The target is a STAS/SEC14 domain-containing protein from Halobacteria.

Target sequence: MSRSQQTPFEYSFETRGDVLVLDLTDWSGGTEAMDEAEADWLSKAGRAHITATVTEFSPETTLGRETQDHLARAWSENAREANVEKLAFVSEGIKARAVSANLDVPQEIKTFKSVEEAVEWARE

Starting minibinder sequence: SRAKLRALQREVAQEARDFLPKFRTQVLAHIRAVENGPDREEARRRLLKFIDDEAYLFEQFLVWASRSLPRTANQ

Predicted complex (target, then binder):
Amino acid sequence: MSRSQQTPFEYSFETRGDVLVLDLTDWSGGTEAMDEAEADWLSKAGRAHITATVTEFSPETTLGRETQDHLARAWSENAREANVEKLAFVSEGIKARAVSANLDVPQEIKTFKSVEEAVEWARE
Amino acid sequence: SRAKLRALQREVAQEARDFLPKFRTQVLAHIRAVENGPDREEARRRLLKFIDDEAYLFEQFLVWASRSLPRTANQ
């Protein structure tokens, strides 16, 4: 796993075959720190061999209105720029579904309660 | 289509059952902060923001649920 030291929270990426997995489980939901993770995602998701991404939220993440509005704009823009085919979002509870409802993207989107299920779907 | 609708209804009901007690607990904690804290105006703003944020989150989950319905789900 790769970790960034440049943000107020830690995030990490792991590649499982053609699937890029972003671990946001240490992210509290603040928008000020997301620029670095979002730029890093775009760079990695743009690699030719990556066909799908999985993003995992924590039960502790607070997705306020401002955060949800930011994700809708920034993550839709990133997804439209990347050539990945599938986007998976993972959370306990409703967060992944709420986030996915706000995205305006051409990709197939699905939500899951575990990363393992998300990766399995992503490889189909 | 009726099987998909019933499954979605069960999912929405389960998430509401899980969400509402947590929301209630958090609202009560914010109310106590308004009553007991050193900056009541700030605490009041935080209470109202919390309510708005959580209501919006649940609303977006319901948008997700509505998009999971068949386009003409009246049968």
């Amino acid at each position: 796993m790769s970790r960034s030291q440049q943000t107020p929270f830690e995030y990490s990426f792991e590649t499982r075959g053609d699937v890029l997995v972003l671990d946001l489980t240490d992210w509290s939901g603040g928008t000020e720190a997301m620029d670095e993770a979002e730029a890093d995602w775009l760079s990695k998701a743009g690699r030719a061999h990556i066909t799908a991404t999985v993003t995992e939220f924590s039960p502790e993440t607070t997705l306020g209105r401002e955060t949800q509005d930011h994700l809708a704009r920034a993550w839709s823009e990133n997804a439209r720029e990347a050539n990945v085919e599938k986007l998976a979002f993972v959370s306990e509870g409703i967060k992944a579904r709420a986030v996915s409802a706000n995205l305006d993207v051409p990709q197939e989107i699905k939500t899951f309660k575990s990363v393992e299920e998300a990766v399995e779907w992503a490889r189909e | 289509s009726r099987a998909k609708l019933r499954a979605l209804q069960r999912e929405v009901a389960q998430e509401a059952r899980d969400f509402l007690p947590k929301f209630r607990t958090q609202v009560l904690a914010h109310i106590r902060a308004v009553e007991n804290g050193p900056d009541r105006e700030e605490a009041r703003r935080r209470l109202l923001k919390f309510i708005d944020d959580e209501a919006y989150l649940f609303e977006q989950f319901l948008v997700w649920a509505s998009r999971s319905l068949p386009r003409t789900a009246n049968q």

All structures and binding effects are computed predictions, not measurements.

## Variant 1: D53A

Binder Asp53, in helix 2, rests against target Gly64 and hydrogen-bonds to the Arg65 backbone, near the like-charged Glu66. For D53A, relative to the starting design, predicted binding is essentially unchanged. Alanine still meets Gly64, and its backbone hydrogen-bonds to target Gln68, possibly offsetting the lost bond. The starting design is retained.

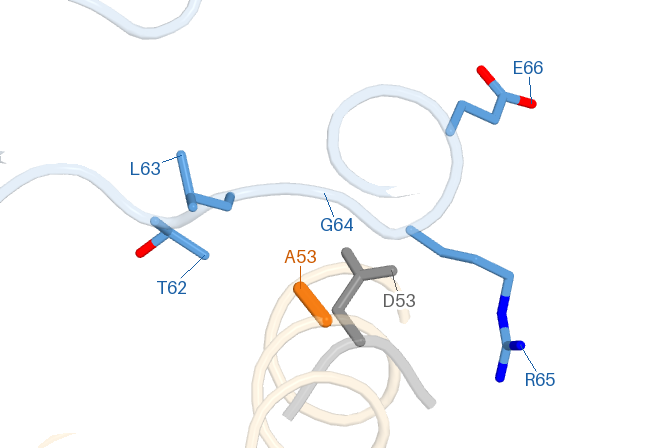
D53A beside target Thr62 to Glu66, with the old side chain gray, the new one orange and target residues blue. Throughout, dashed lines are the polar contacts of just the one model drawn; some don't hold up in repeat predictions, and the text doesn't count them.

## Variant 2: P21A/R44L

Binder Pro21 in helix 1 and Arg44 in helix 2 have no lasting target contact. Relative to the starting design, P21A/R44L is predicted to bind better. Neither replacement engages the target. Removing a helix-disrupting proline may steady the fold, but the two effects cannot be separated. Both mutations are carried forward.

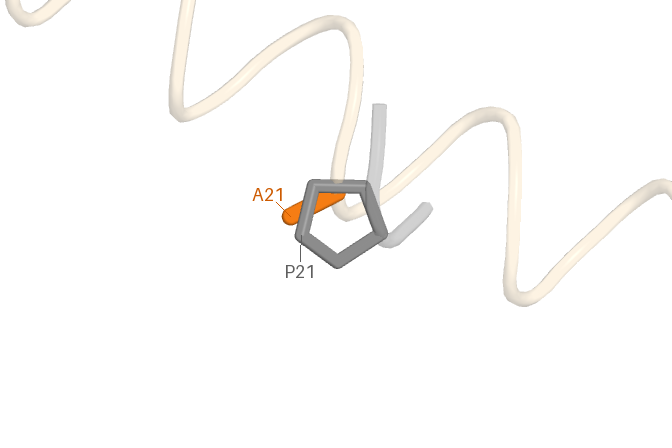
P21A, with no target residue near enough to draw.

## Variant 3: P70A

Binder Pro70, late in helix 2, makes no stable target contact. The P70A variant, modelled in complex with the target, is seemingly a stronger binder than the best design so far. Ala70 also stays off the interface, while binder Lys22 gains a hydrogen bond to the target Pro59 backbone. A more regular helix may seat the binder better. P70A is carried forward.

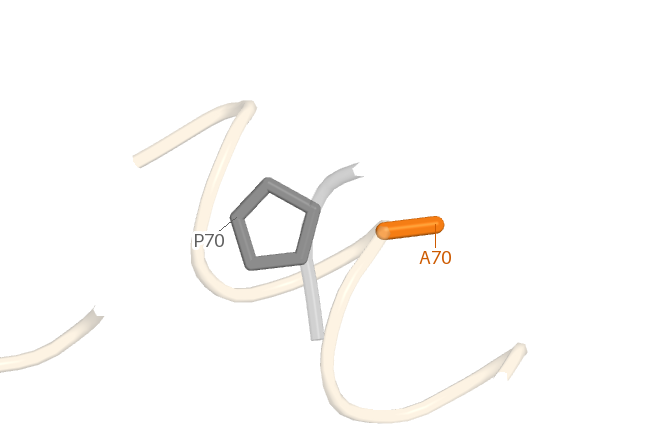
P70A, with no target residue in drawing range.

## Variant 4: F19N

Binder Phe19, in helix 1, lies against target Ile94. For F19N, relative to the best design so far, predicted binding holds steady. Asparagine keeps the contact, suggesting that an aromatic ring is unnecessary here. The mutation is not kept.

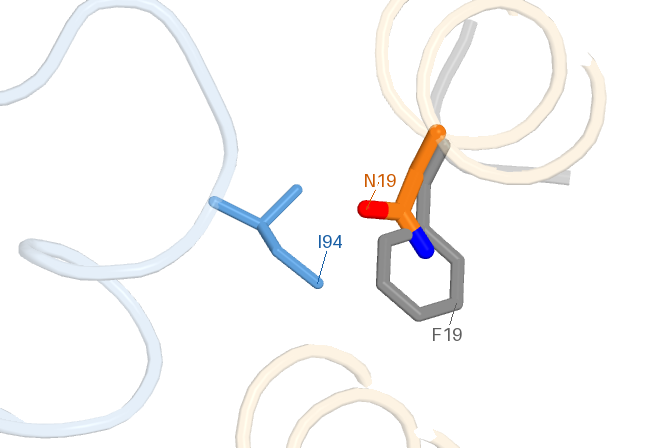
F19N beside target Ile94.

## Variant 5: Y56K

Binder Tyr56, in helix 2, lies along target Arg65 and Gln68 and hydrogen-bonds to Asp69. Relative to the best design so far, Y56K is predicted to bind worse and is dropped. Lysine still touches Arg65 and Gln68 and forms a salt bridge with Asp69. That charge pair apparently cannot replace a broad, rigid ring.

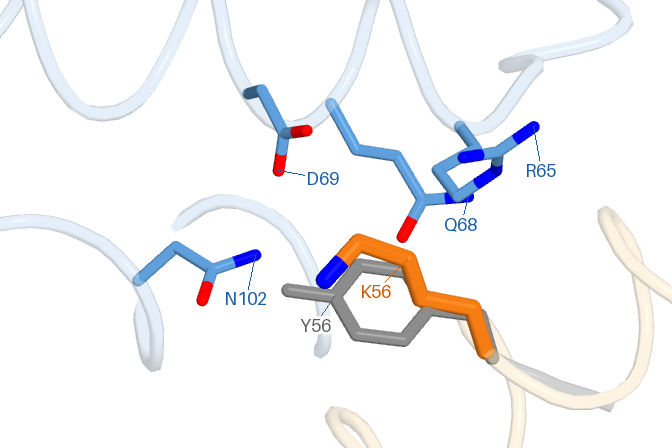
Y56K with target Arg65, Gln68, Asp69 and Asn102.

## Variant 6: F50H

Binder Phe50, in helix 2, only grazes target Thr62. The modelled F50H variant seems to bind no differently from the best design so far and is not kept. Histidine makes the same marginal contact, so the position probably contributes little.

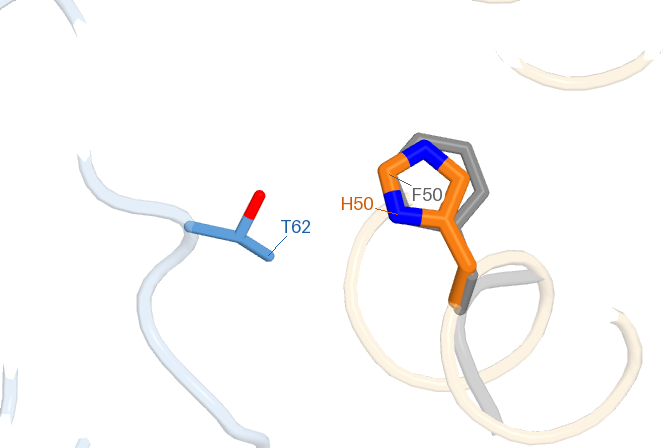
F50H beside target Thr62.

## Variant 7: R67K

Binder Arg67, in helix 2, hydrogen-bonds to the backbone of target Ala101. For R67K, predicted binding stays level with the best design so far, which is retained. Lysine merely brushes Ala101, suggesting that this hydrogen bond is dispensable.

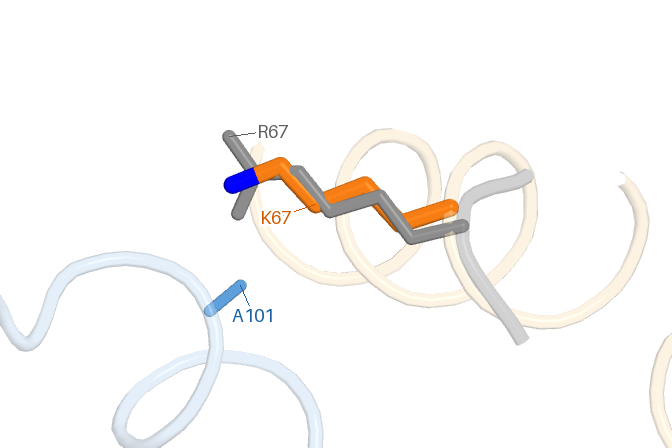
R67K beside target Ala101.

## Variant 8: K49Q/F58K

In binder helix 2, Lys49 forms a salt bridge with target Glu66, and Phe58 skims target Ile94. Relative to the best design so far, K49Q/F58K is expected to bind worse and is discarded. Gln49 loses the bridge, and Lys58 puts a charge near hydrophobic Ile94 while hardly touching it. Either change could be responsible.

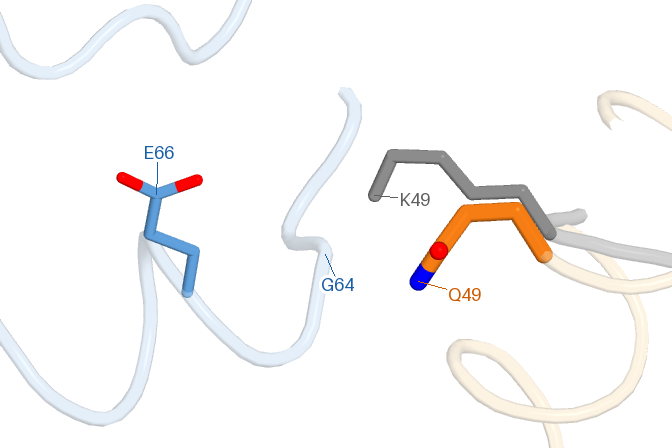
K49Q with target Gly64 and Glu66.

## Variant 9: D53Q

Glutamine replaces binder Asp53, which contacts target Gly64 and the Arg65 backbone. Modelled with the target, D53Q appears a weaker binder than the best design so far and is dropped. Gln53 touches Gly64 without the hydrogen bond, and binder Lys22 loses its bond to target Pro59. The longer side chain may fit poorly so close to the target backbone.

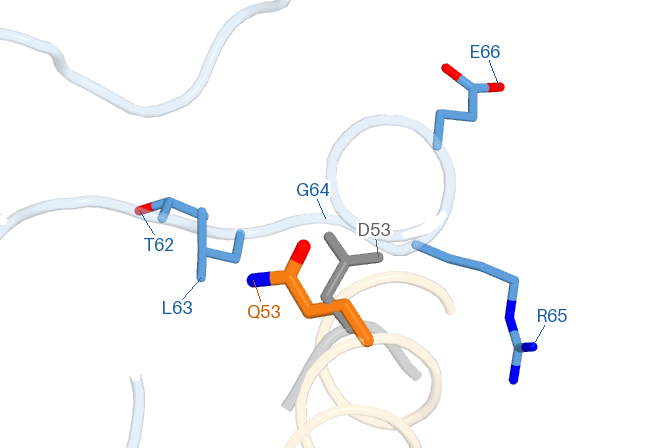
D53Q beside target Thr62 to Glu66.

## Variant 10: D53N/R67L

Binder Asp53 and Arg67 hydrogen-bond to the target backbone at Arg65 and Ala101, respectively. For D53N/R67L, relative to the best design so far, predicted binding deteriorates. Both bonds disappear, and binder Leu57 trades target Gln68 and Ala98 for Lys95. A new hydrogen bond from binder Gln60 to target Asn102 apparently fails to compensate. Neither mutation can be singled out, and neither is kept.

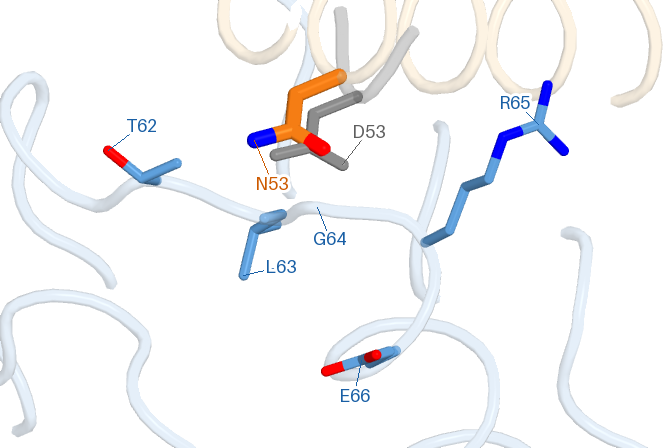
D53N beside target Thr62 to Glu66.

## Variant 11: L57K

Binder Leu57, in helix 2, nestles among target Gln68, Ile94 and Ala98. Relative to the best design so far, L57K is predicted to bind worse and is discarded. Lysine retains only the Ile94 contact. This largely nonpolar patch probably accommodates a charged side chain poorly.

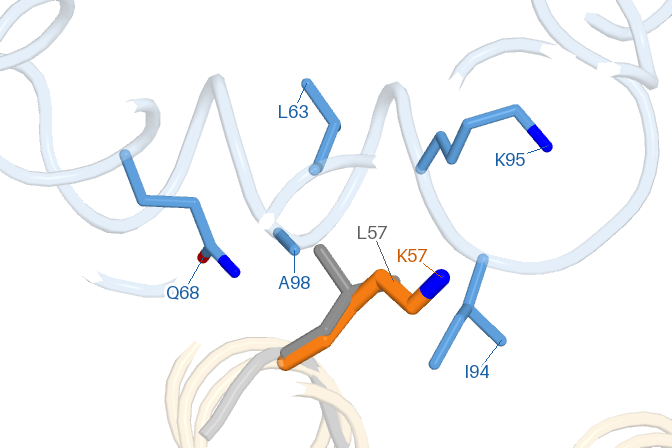
L57K with target Leu63, Gln68, Ile94, Lys95 and Ala98.

## Variant 12: D53E

This mutation lengthens binder Asp53, at target Gly64 and Arg65, while preserving its charge. The modelled D53E variant is seemingly a weaker binder than the best design so far and is dropped. Like glutamine, glutamate touches Gly64 but loses the hydrogen bond, suggesting that geometry matters more here than charge.

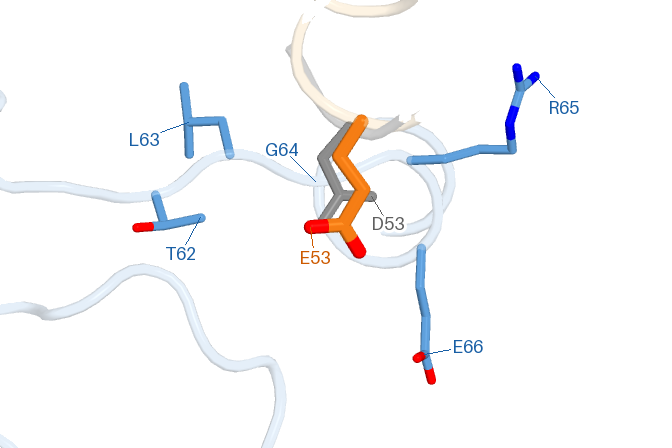
D53E beside target Thr62 to Glu66.

## Variant 13: Q9E/A33E

Binder Gln9 and Ala33, both in helix 1, lack consistent target contacts. For Q9E/A33E, predicted binding remains comparable to that of the best design so far, which is retained. Neither glutamate finds a target partner, which likely explains why the added charge matters little.

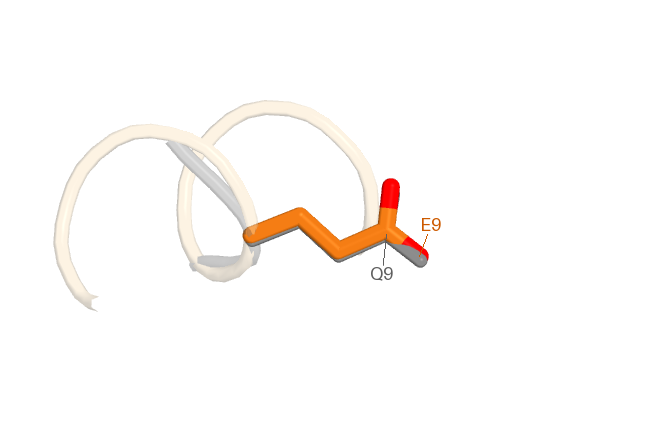
Q9E, with no target residue near enough to show.

## Variant 14: V27L/D53A

Binder Val27, in helix 1, sits outside the interface, whereas Asp53 meets target Gly64 and Arg65. Relative to the best design so far, V27L/D53A is expected to bind about equally well and is not kept. Leu27 stays out of contact. Ala53 again touches Gly64 and bonds through its backbone to target Gln68, supporting the idea that a small residue can fit here in another way.

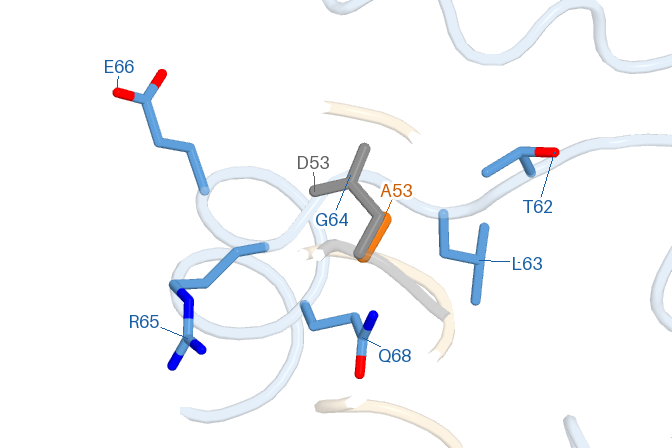
D53A with target Thr62 to Glu66 and Gln68.

## Variant 15: W64V

Binder Trp64, in helix 2, lies against target Arg97. Modelled in the complex, W64V appears a far weaker binder than the best design so far and is discarded. Valine touches target Arg97 and Ala101, but binder Tyr56 and Arg67 lose their hydrogen bonds to target Asp69 and Ala101. The large indole may provide a cation–π interaction with arginine and help position the helix.

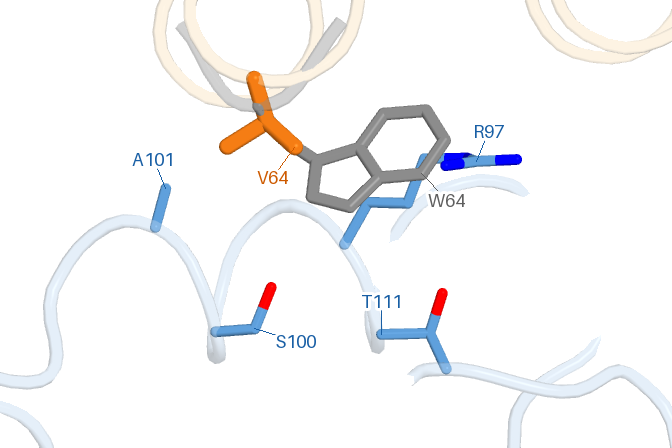
W64V with target Arg97, Ser100, Ala101 and Thr111.

## Variant 16: K49F/Q60F

In binder helix 2, Lys49 pairs with target Glu66, and Gln60 contacts target Ala98 and Asn102. For K49F/Q60F, relative to the best design so far, predicted binding is about the same. Phe49 loses the salt bridge, while Phe60 keeps both neighbours. The bridge may matter little, or the mutations may offset each other. Neither is kept.

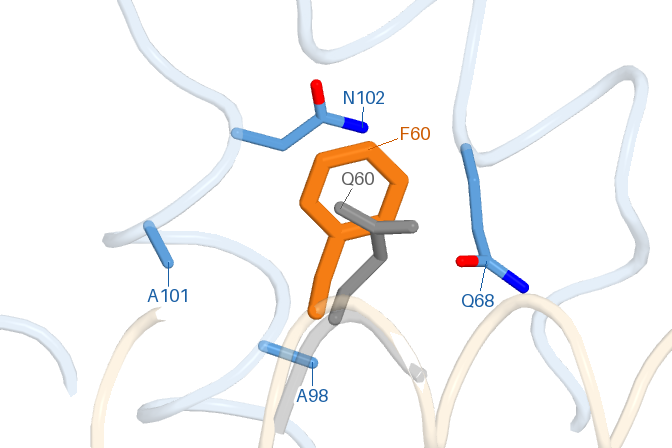
Q60F with target Gln68, Ala98, Ala101 and Asn102.

## Variant 17: Q26E

Binder Gln26, in helix 1, has no regular target partner. Q26E is predicted to bind much like the best design so far and is not kept. Glutamate finds no partner either, consistent with a tolerant position outside the interface.

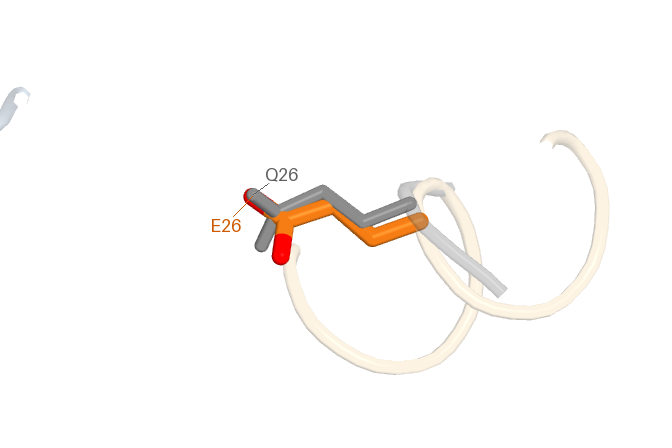
Q26E, with no target residue in drawing range.

## Variant 18: D53L/F58D

Binder Asp53 engages target Gly64 and Arg65, while binder Phe58 lightly touches target Ile94. The modelled D53L/F58D variant seems a far weaker binder than the best design so far and is dropped. It cannot be placed reliably on the target, so contacts offer no explanation. Leucine might crowd the target backbone, and aspartate might be unfavorable near Ile94.

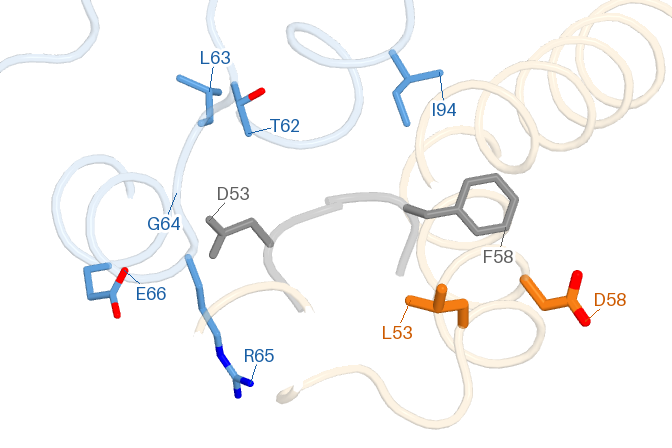
D53L/F58D laid onto the earlier design's pose, with target Thr62 to Glu66 and Ile94.

## Variant 19: E15K/K22L

In binder helix 1, Glu15 forms salt bridges with target Arg97 and Lys113, and Lys22 hydrogen-bonds to the target Pro59 backbone. Relative to the best design so far, E15K/K22L is predicted to bind far worse and is discarded. Lys15 bonds to the target Glu92 backbone but presses a positive charge against Arg97, and Leu22 loses contact. Charge reversal is a plausible cause, although it is not tested alone.

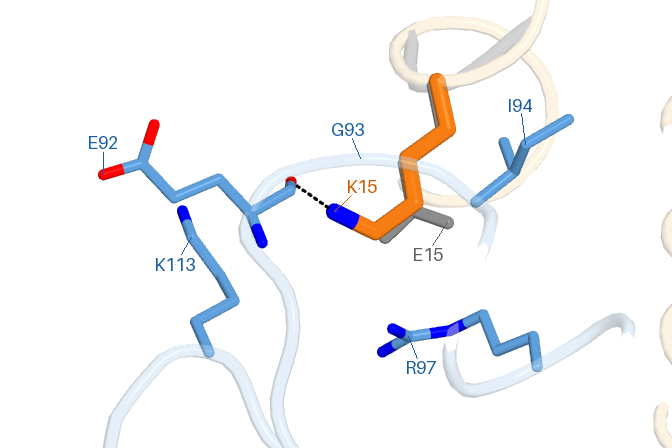
E15K with target Glu92, Gly93, Ile94, Arg97 and Lys113.

## Final design

The best design overall is P21A/R44L/P70A, which has a confidently modelled interface and is predicted to bind far better than the start.

Final sequence: SRAKLRALQREVAQEARDFLAKFRTQVLAHIRAVENGPDREEALRRLLKFIDDEAYLFEQFLVWASRSLARTANQ

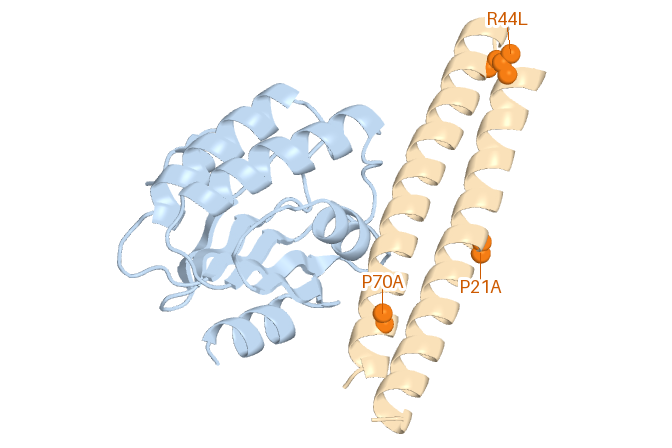
The final complex, with the target pale blue, the binder pale orange and side chains that differ from the start as orange spheres.

The predictions favor a binder whose helix 2 presents an aromatic Tyr56 to target Arg65, Gln68 and Asp69, a hydrophobic Leu57 to target Ile94 and Ala98, and especially a large aromatic Trp64 to target Arg97. Binder position 53 suits aspartate or alanine, both compact and both preserving a hydrogen bond to the target. An acidic residue at binder position 15, facing target Arg97 and Lys113, also appears favored, on the evidence of a double mutation. Binder positions 19, 50 and 67 tolerate asparagine, histidine and lysine, respectively.

In the binder, the predictions argue against lysine at 56 or 57, valine at 64, longer side chains at 53 and, less certainly, charge at 58. The predicted gains all come from mutations outside the interface, which favors keeping the contact residues and replacing prolines in the helices that carry them.